The binder covered a surface of bacterial ribose-5-phosphate isomerase made up of one face of a helix and a neighbouring strand and loops, where aromatic and aliphatic side chains lay among acidic ones. All structures described here were computed, and each verdict on binding came from assessing a modelled interface rather than from a measurement.

The target had the sequence: MRLVIGADHAGFEAKEKLKKFLQGLGHEVSDFGCYSTDPVDFPDVALLVGEAVRKKEFDRAVLVDGFNGAMPLAANKLAGIRAVAAYDIISARFAAAHEDCNVLCLGGKTHGELALQEMLKVWLNTPFEGGKYQKRLDKITAIEQRCC

The starting design, a 93-residue minibinder, had the sequence: SRRERARRYRAVARAIRAIVRIFEGDGSLPEKFRRAERYVARKEREGELSEEDARALKNLAQAMIIAILYGDDDGWREAAREKARRILERIAQ

Predicted starting complex, target first:
């Protein structure tokens, strides 16, 4: 799968480890920054990564901040982006199954490496259920169109 | 050394021109950023760019695309010029 990954400075170290993990699973992973622990503005990273997914340059994205509130806040301002914060296996599963999440958001300061890896695996391997969930997502699309 | 500084300066200057050329060409903004990132990563892997210089060049490309994404279509040239000047001046010292 063609993946893009991004983080602010608080998520940088986790991003580097998760990038290697996803590559080890055989995914094509592009890294859109940040590239050190120097402070960066999270909306810049979310905008860059979200535009790449919205424009279909990548199939899905992973965004990592410190505490998993900032990246979904910023990314969800982009029409066509369904960014979901995952905190455990169950939230990661239903991000895929019910919400057709195209941007999974993770907290680099709230979870250890193994927990984040398992959330990624579950999200990447769980199919979207469609049906009534697609109808609900169509209402989200309608909301986006009203606000434009 | 002076020779090492000159070689470093030339490598960084070439990379800046390559990144600018990517942004002047065709393609979506994410595609342009990906091409710039891959160019810099390759030159670092080949030993032409240090880790420090590669990081600075990736930050330059990021600033360029961010200027466009926030609605300043011509602002990316100014962002590139300003960051390029700082990088090259630092190496020349």
């Amino acid at each position: 799968m063609r993946l893009v990954i991004g983080a602010d400075h608080a998520g940088f170290e986790a991003k580097e480890k998760l990038k290697k993990f996803l590559q080890g699973l055989g995914h094509e992973v592009s890294d859109f920054g940040c590239y050190s622990t120097d402070p960066v503005d999270f909306p810049d990273v979310a905008l860059l990564v979200g535009e790449a997914v919205r424009k279909k340059e990548f199939d899905r994205a992973v965004l990592v901040d410190g505490f998993n509130g900032a990246m979904p806040l910023a990314a969800n301002k982009l029409a066509g982006i369904r960014a979901v914060a995952a905190y455990d296996i169950i939230s990661a599963r239903f991000a895929a199954a019910h919400e057709d999440c195209n941007v999974l958001c993770l907290g680099g300061k709230t979870h250890g490496e193994l927990a984040l890896q398992e959330m990624l695996k579950v999200w990447l391997n769980t199919p979207f259920e469609g049906g009534k969930y697609q109808k609900r997502l169509d209402k989200i699309t309608a909301i986006e169109q009203r606000c434009c | 050394s002076r020779r090492e500084r000159a070689r470093r300066y030339r490598a960084v200057a070439r990379a800046i021109r390559a990144i600018v050329r990517i942004f002047e060409g065709d393609g979506s903004l994410p595609e342009k950023f990906r091409r710039a990132e891959r160019y810099v990563a390759r030159k670092e892997r080949e030993g032409e760019l240090s880790e420090e210089d590669a990081r600075a060049l990736k930050n330059l490309a990021q600033a360029m695309i961010i200027a466009i994404l926030y609605g300043d279509d011509d602002g990316w040239r100014e962002a590139a010029r300003e960051k390029a000047r700082r990088i090259l001046e630092r190496i020349a010292q």

From the binder's second helix, Pro30, Phe33 and Arg34 met a patch formed by target Phe32, Leu48, Ala52, Glu57 and Phe58. Its third helix ran from target Tyr35 towards Asp44 and Leu47. Each trial was made from the running best, initially the starting design, and compared with it.

The first trial combined Phe33Pro with Arg34Lys and underperformed in silico. Binder Phe33 had rested against target Phe32 and Leu48, whereas proline made no lasting contact. Lys34 only grazed target Glu57, giving up the arginine's salt bridge and its packing against target Phe32 and Phe58. Proline may also have disturbed the helix, but the two replacements could not be judged separately.

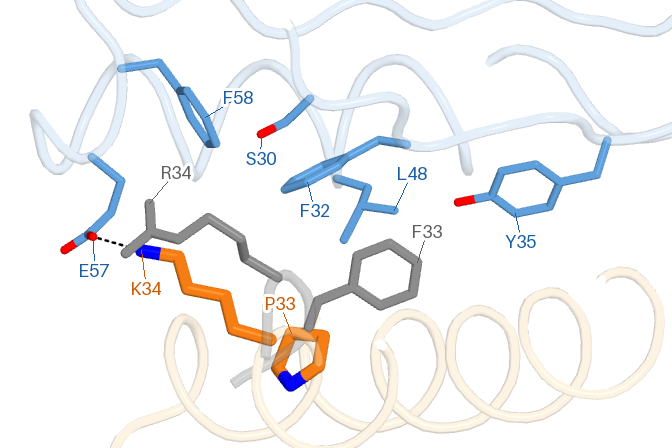
Phe33Pro and Arg34Lys near target Phe32, Leu48, Glu57 and Phe58, with old side chains in gray, new ones in orange and target residues in blue. Dashes in these pictures mark polar contacts in a single prediction; a bond that most other predictions lack is treated as absent in the text.

Pro30Leu, in the second trial, was predicted to bind far better and became the running best. Leucine kept the proline's contacts with target Ala52 and Glu57 and also reached Lys55. Binder Ser28 lost its hydrogen bond to target Glu57, while binder Glu31 no longer sat near that like charge. Fuller packing, less repulsion and a more regular helix may all have contributed.

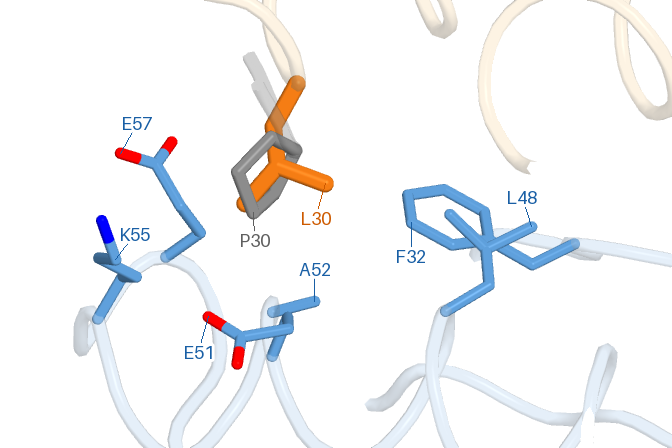
Pro30Leu with target Ala52, Lys55 and Glu57.

In the third trial, Lys58Gly and Gln62Ser together underperformed by a wide margin in silico. Binder Lys58 had lain against target Tyr35, and Gln62 had formed a hydrogen bond to the backbone of target Phe32. The shorter residues scarcely reached the target, and glycine could also have loosened the third helix. Either replacement might have accounted for the loss.

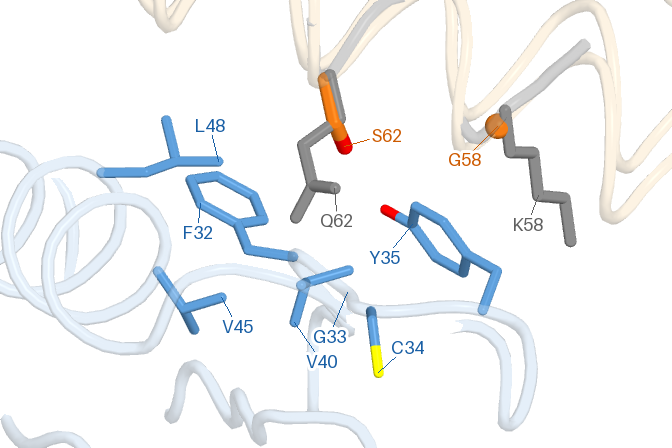
Lys58Gly and Gln62Ser beside target Phe32, Tyr35 and Leu48.

The fourth trial introduced Asn59Ser and Tyr70Trp, which outperformed the running best in silico and were both carried forward. Like tyrosine, tryptophan hydrogen-bonded to target Asp44 and lay against Leu47, although it no longer packed against the aspartate. Ser59 largely withdrew from target Tyr35, and binder Arg55 gained a salt bridge to target Glu16. That charge pair may have helped, but neither replacement was tested alone.

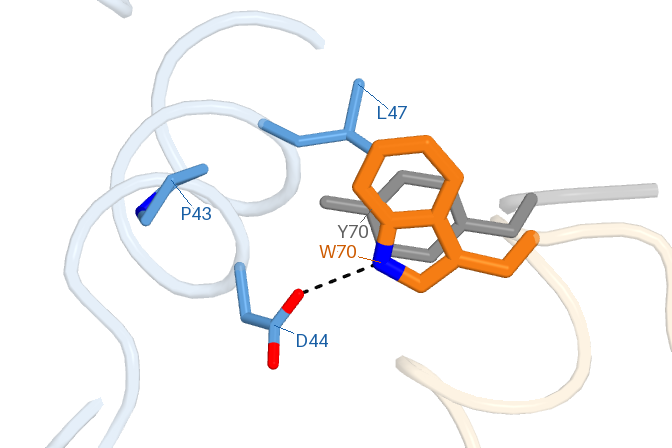
Tyr70Trp with target Pro43, Asp44 and Leu47.

With Phe33Gln, the fifth trial, predicted binding was far worse. Glutamine still touched target Phe32 but not Leu48, and the neighbouring binder Arg34 came away from target Phe32 and Phe58. A polar amide appeared to be a poor substitute for the phenyl ring in this hydrophobic patch, and the ring may also have helped to position its neighbours.

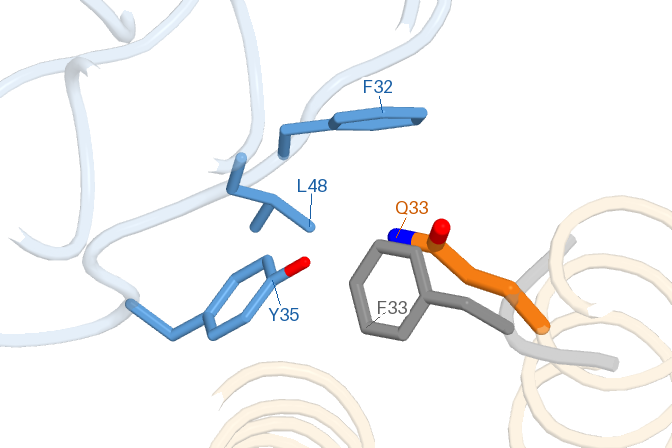
Phe33Gln among target Phe32, Tyr35 and Leu48.

The sixth trial paired Phe33Val with Arg55Leu and was also predicted to bind far worse. Valine retained contact with target Phe32 but fell short of Leu48, which suggested that hydrophobicity without reach was insufficient. Leu55 stayed against target Tyr35 but could not reproduce the salt bridge to Glu16, so the cost could not be assigned to valine alone.

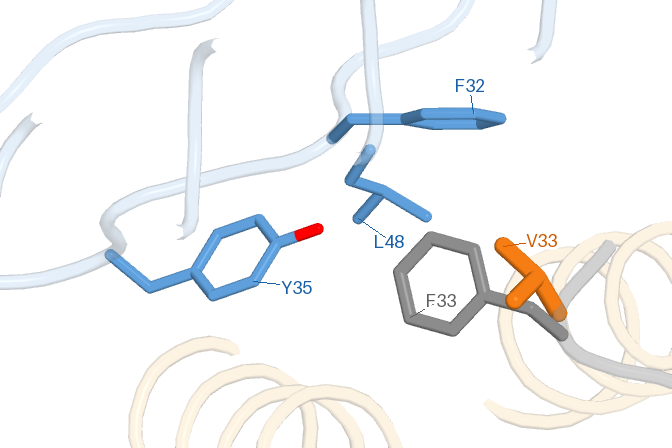
Phe33Val with target Phe32, Tyr35 and Leu48.

Lys58Val and Ile65Gln, made together in the seventh trial, underperformed heavily in silico. Each position kept its partner, target Tyr35 for Val58 and target Leu48 for Gln65, yet binder Phe33 lost its contacts with target Phe32 and Leu48. A polar group beside Leu48, or a β-branched residue ill suited to a helix, may have unsettled the adjoining hydrophobic packing.

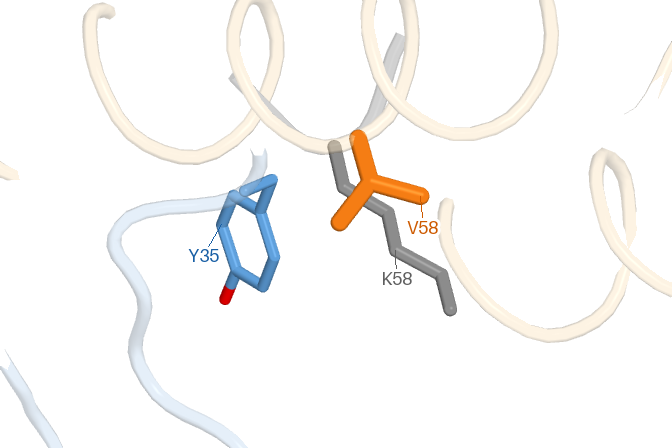
Lys58Val beside target Tyr35.

The eighth trial, Leu29Ala with Glu37Leu, was predicted to bind better, and both replacements entered the running best. Binder Glu37 had only brushed target Asp31, whereas leucine settled against target Phe32. Position 29 had no persistent target contact before or after. Exchanging an acid near an acidic residue for a nonpolar partner to an aromatic ring was a plausible explanation, although an indirect effect of Ala29 could not be excluded.

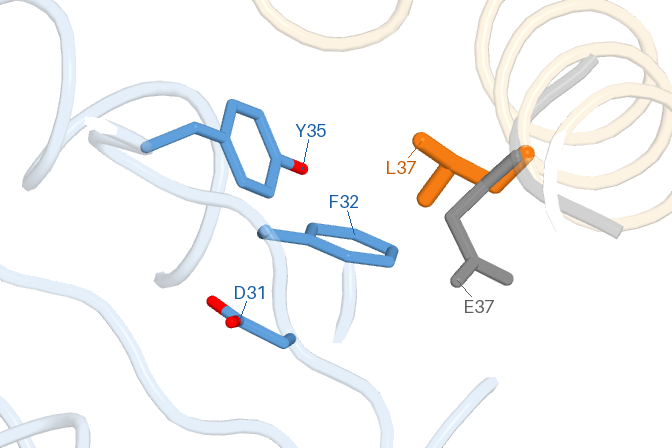
Glu37Leu near target Asp31, Phe32 and Tyr35.

In the ninth trial, Lys58Trp left predicted binding essentially unchanged and was not retained. The indole lay against target Tyr35 as the lysine had. Lysine's methylene groups can themselves pack against a ring, and the larger aromatic surface seemed to add nothing useful.

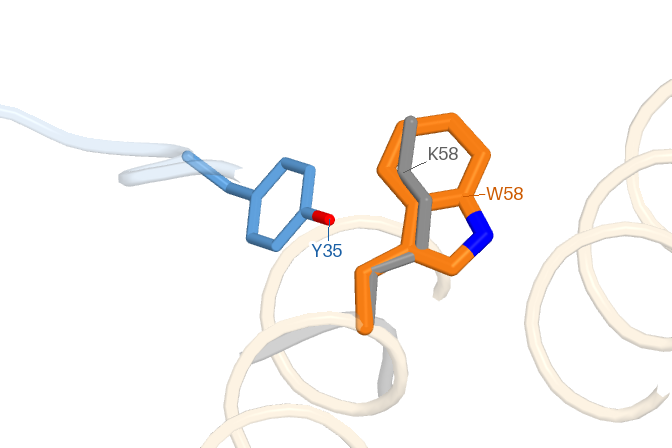
Lys58Trp with target Tyr35.

Leu37Met and Lys58Leu, the tenth trial, performed about as well as the running best in silico and did not displace it. Methionine maintained the contact with target Phe32, and leucine that with target Tyr35, against which binder Arg55 now also packed. Both sites appeared to accept other nonpolar side chains of comparable size.

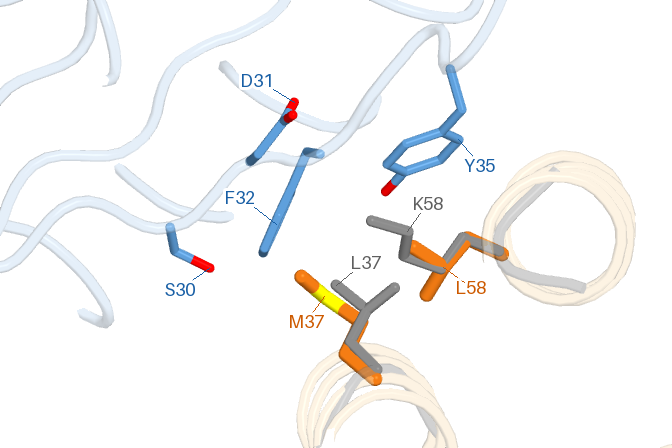
Leu37Met and Lys58Leu alongside target Phe32 and Tyr35.

The eleventh trial tested Phe33Lys, which was predicted to bind far worse. Lysine reached both target Phe32 and Leu48 and even added a hydrogen bond to Tyr35. Around it, however, binder Arg34 lost its packing against target Phe32 and Phe58, and binder Leu37 parted from Phe32. The new bond probably could not repay this disruption and the cost of placing a charge in nonpolar surroundings.

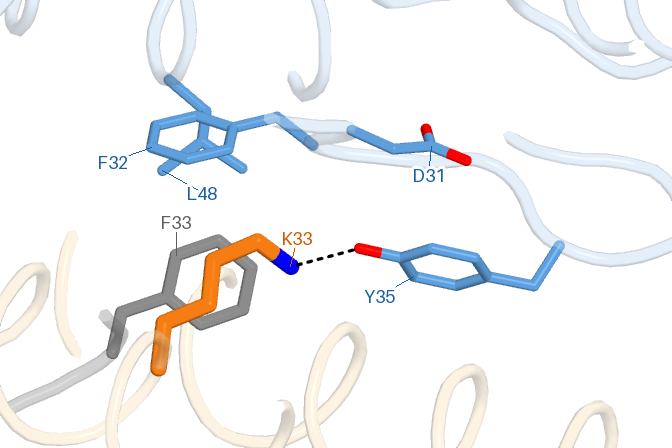
Phe33Lys among target Asp31, Phe32, Tyr35 and Leu48.

Combining Ile66Lys with Leu69Ile in the twelfth trial gave a design that underperformed in silico. Lys66 remained against target Asp44 and formed a salt bridge with it, while Ile69 preserved the contacts with target Leu47 and Leu48. Further away, binder Arg55 lost a hydrogen bond that it had been making to the backbone of target Tyr35. The contacts at the replaced positions did not explain the decline.

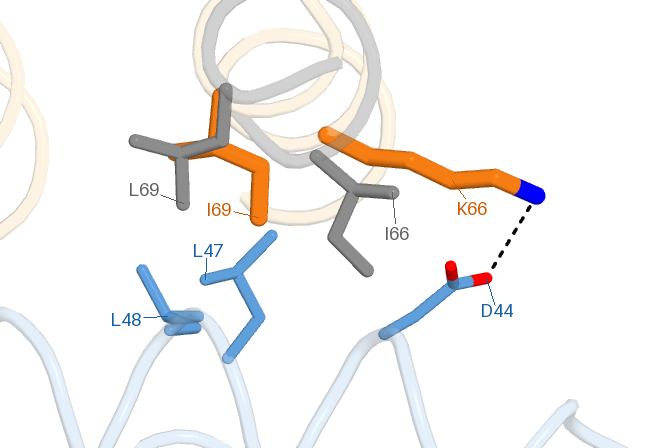
Ile66Lys and Leu69Ile with target Asp44, Leu47 and Leu48.

The thirteenth trial, Ile66Val with Trp70Lys, made little difference to predicted binding, and the running best stood. Valine touched target Asp44 as isoleucine had. Lys70 traded the tryptophan's hydrogen bond to Asp44 and its contact with target Leu47 for a salt bridge to the aspartate. Elsewhere, binder Leu30 and Leu69 gained contacts with target Lys55 and Glu51, respectively, and binder Arg55 lost its salt bridge. Gains and losses may have balanced.

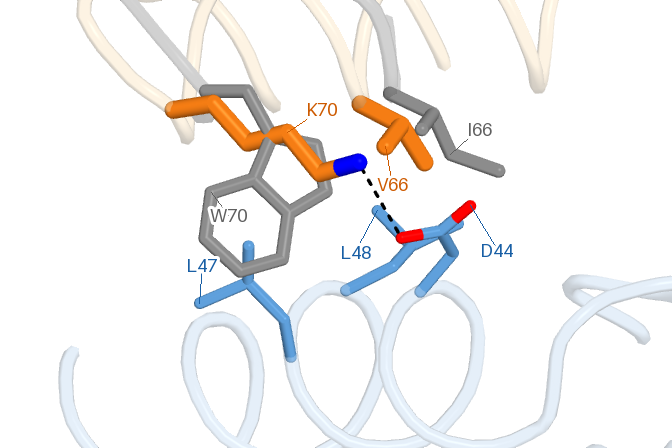
Ile66Val and Trp70Lys near target Asp44, Leu47 and Leu48.

Lys58Met, in the fourteenth trial, roughly matched the running best in silico and was not carried forward. Methionine, similar in length to lysine but uncharged, lay against target Tyr35, as did binder Arg55. Together with the tryptophan and leucine variants, this suggested that the positive charge at position 58 was dispensable.

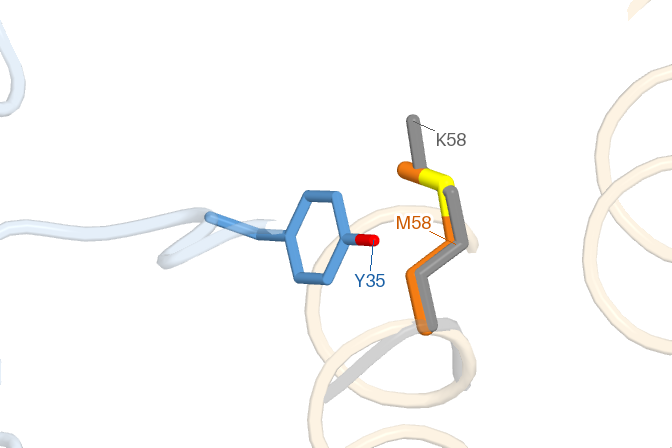
Lys58Met next to target Tyr35.

For Arg34His with Leu69Tyr, the fifteenth trial, the prediction was worse binding. Histidine stayed against target Phe32 and Phe58 but, being shorter and mostly neutral, made no salt bridge to Glu57. Tyr69 kept the leucine's contacts with target Leu47 and Leu48 and extended to Glu51. The missing charge pair was a possible cause, as was a poorer fit of the bulkier tyrosine.

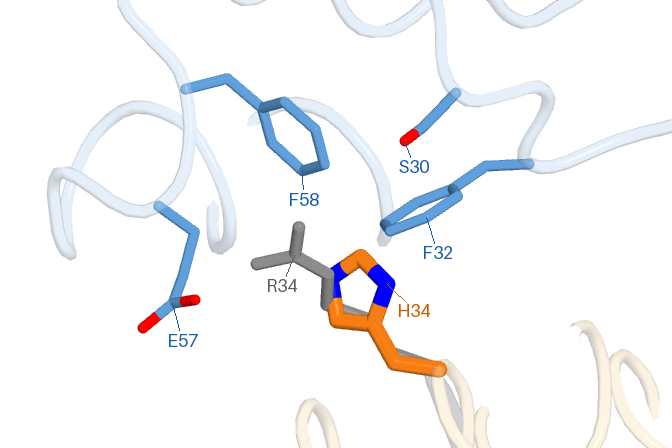
Arg34His with target Phe32, Glu57 and Phe58.

The sixteenth trial joined Arg55Lys to Arg81Ser and came out about level in silico, so neither was kept. Binder Lys55 rested against target Tyr35 without the arginine's hydrogen bond to that residue's backbone or its salt bridge to target Glu16. Position 81, in the fourth helix, made no sustained target contact in either form. The polar interactions of Arg55 therefore seemed not to be essential.

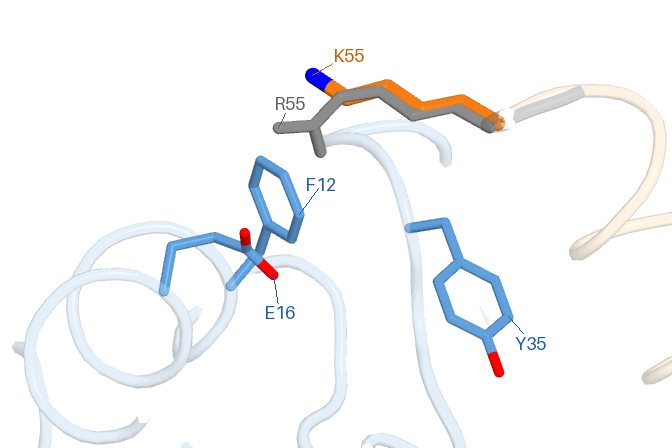
Arg55Lys near target Phe12, Glu16 and Tyr35.

The best design overall was that of the eighth trial, which carried Leu29Ala, Pro30Leu, Glu37Leu, Asn59Ser and Tyr70Trp. It was predicted to bind far better than the starting design, and its interface was modelled with confidence.

Its sequence was: SRRERARRYRAVARAIRAIVRIFEGDGSALEKFRRALRYVARKEREGELSEEDARALKSLAQAMIIAILWGDDDGWREAAREKARRILERIAQ

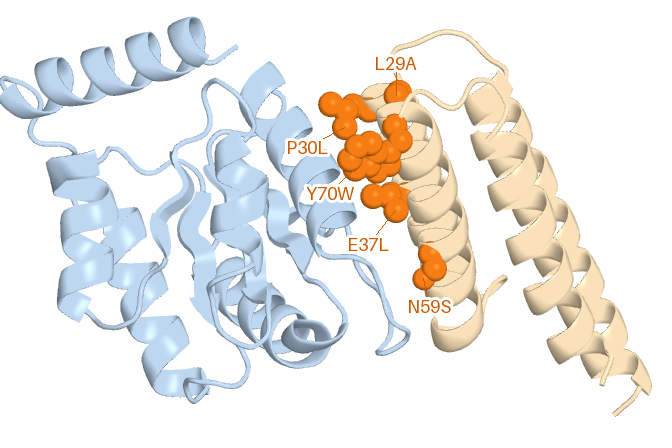
The whole final complex, with the target in pale blue, the binder in pale orange and the side chains that differ from the start as orange spheres.

Taken together, the predictions favored a binder that covered target Phe32, Leu48 and Ala52 with well-fitted nonpolar side chains. The clearest evidence, from single replacements, supported leucine over proline at binder position 30 and phenylalanine over polar or charged residues at 33. Paired replacements pointed less directly to leucine or methionine at 37, isoleucine at 65 and leucine at 69. With the same reservation, they favored binder Arg34 for its salt bridge to target Glu57 and binder Gln62 for its hydrogen bond to the target backbone.

Other binder positions allowed more latitude. Position 58 accepted lysine, methionine, leucine or tryptophan against target Tyr35, position 55 arginine or lysine, position 66 isoleucine or valine, and position 70 tryptophan or lysine as a partner for target Asp44. The predictions disfavored designs that shortened Phe33, brought polar groups against target Leu48, or introduced proline or glycine into the contacting helices, and an added hydrogen bond or salt bridge was no guarantee of better predicted binding.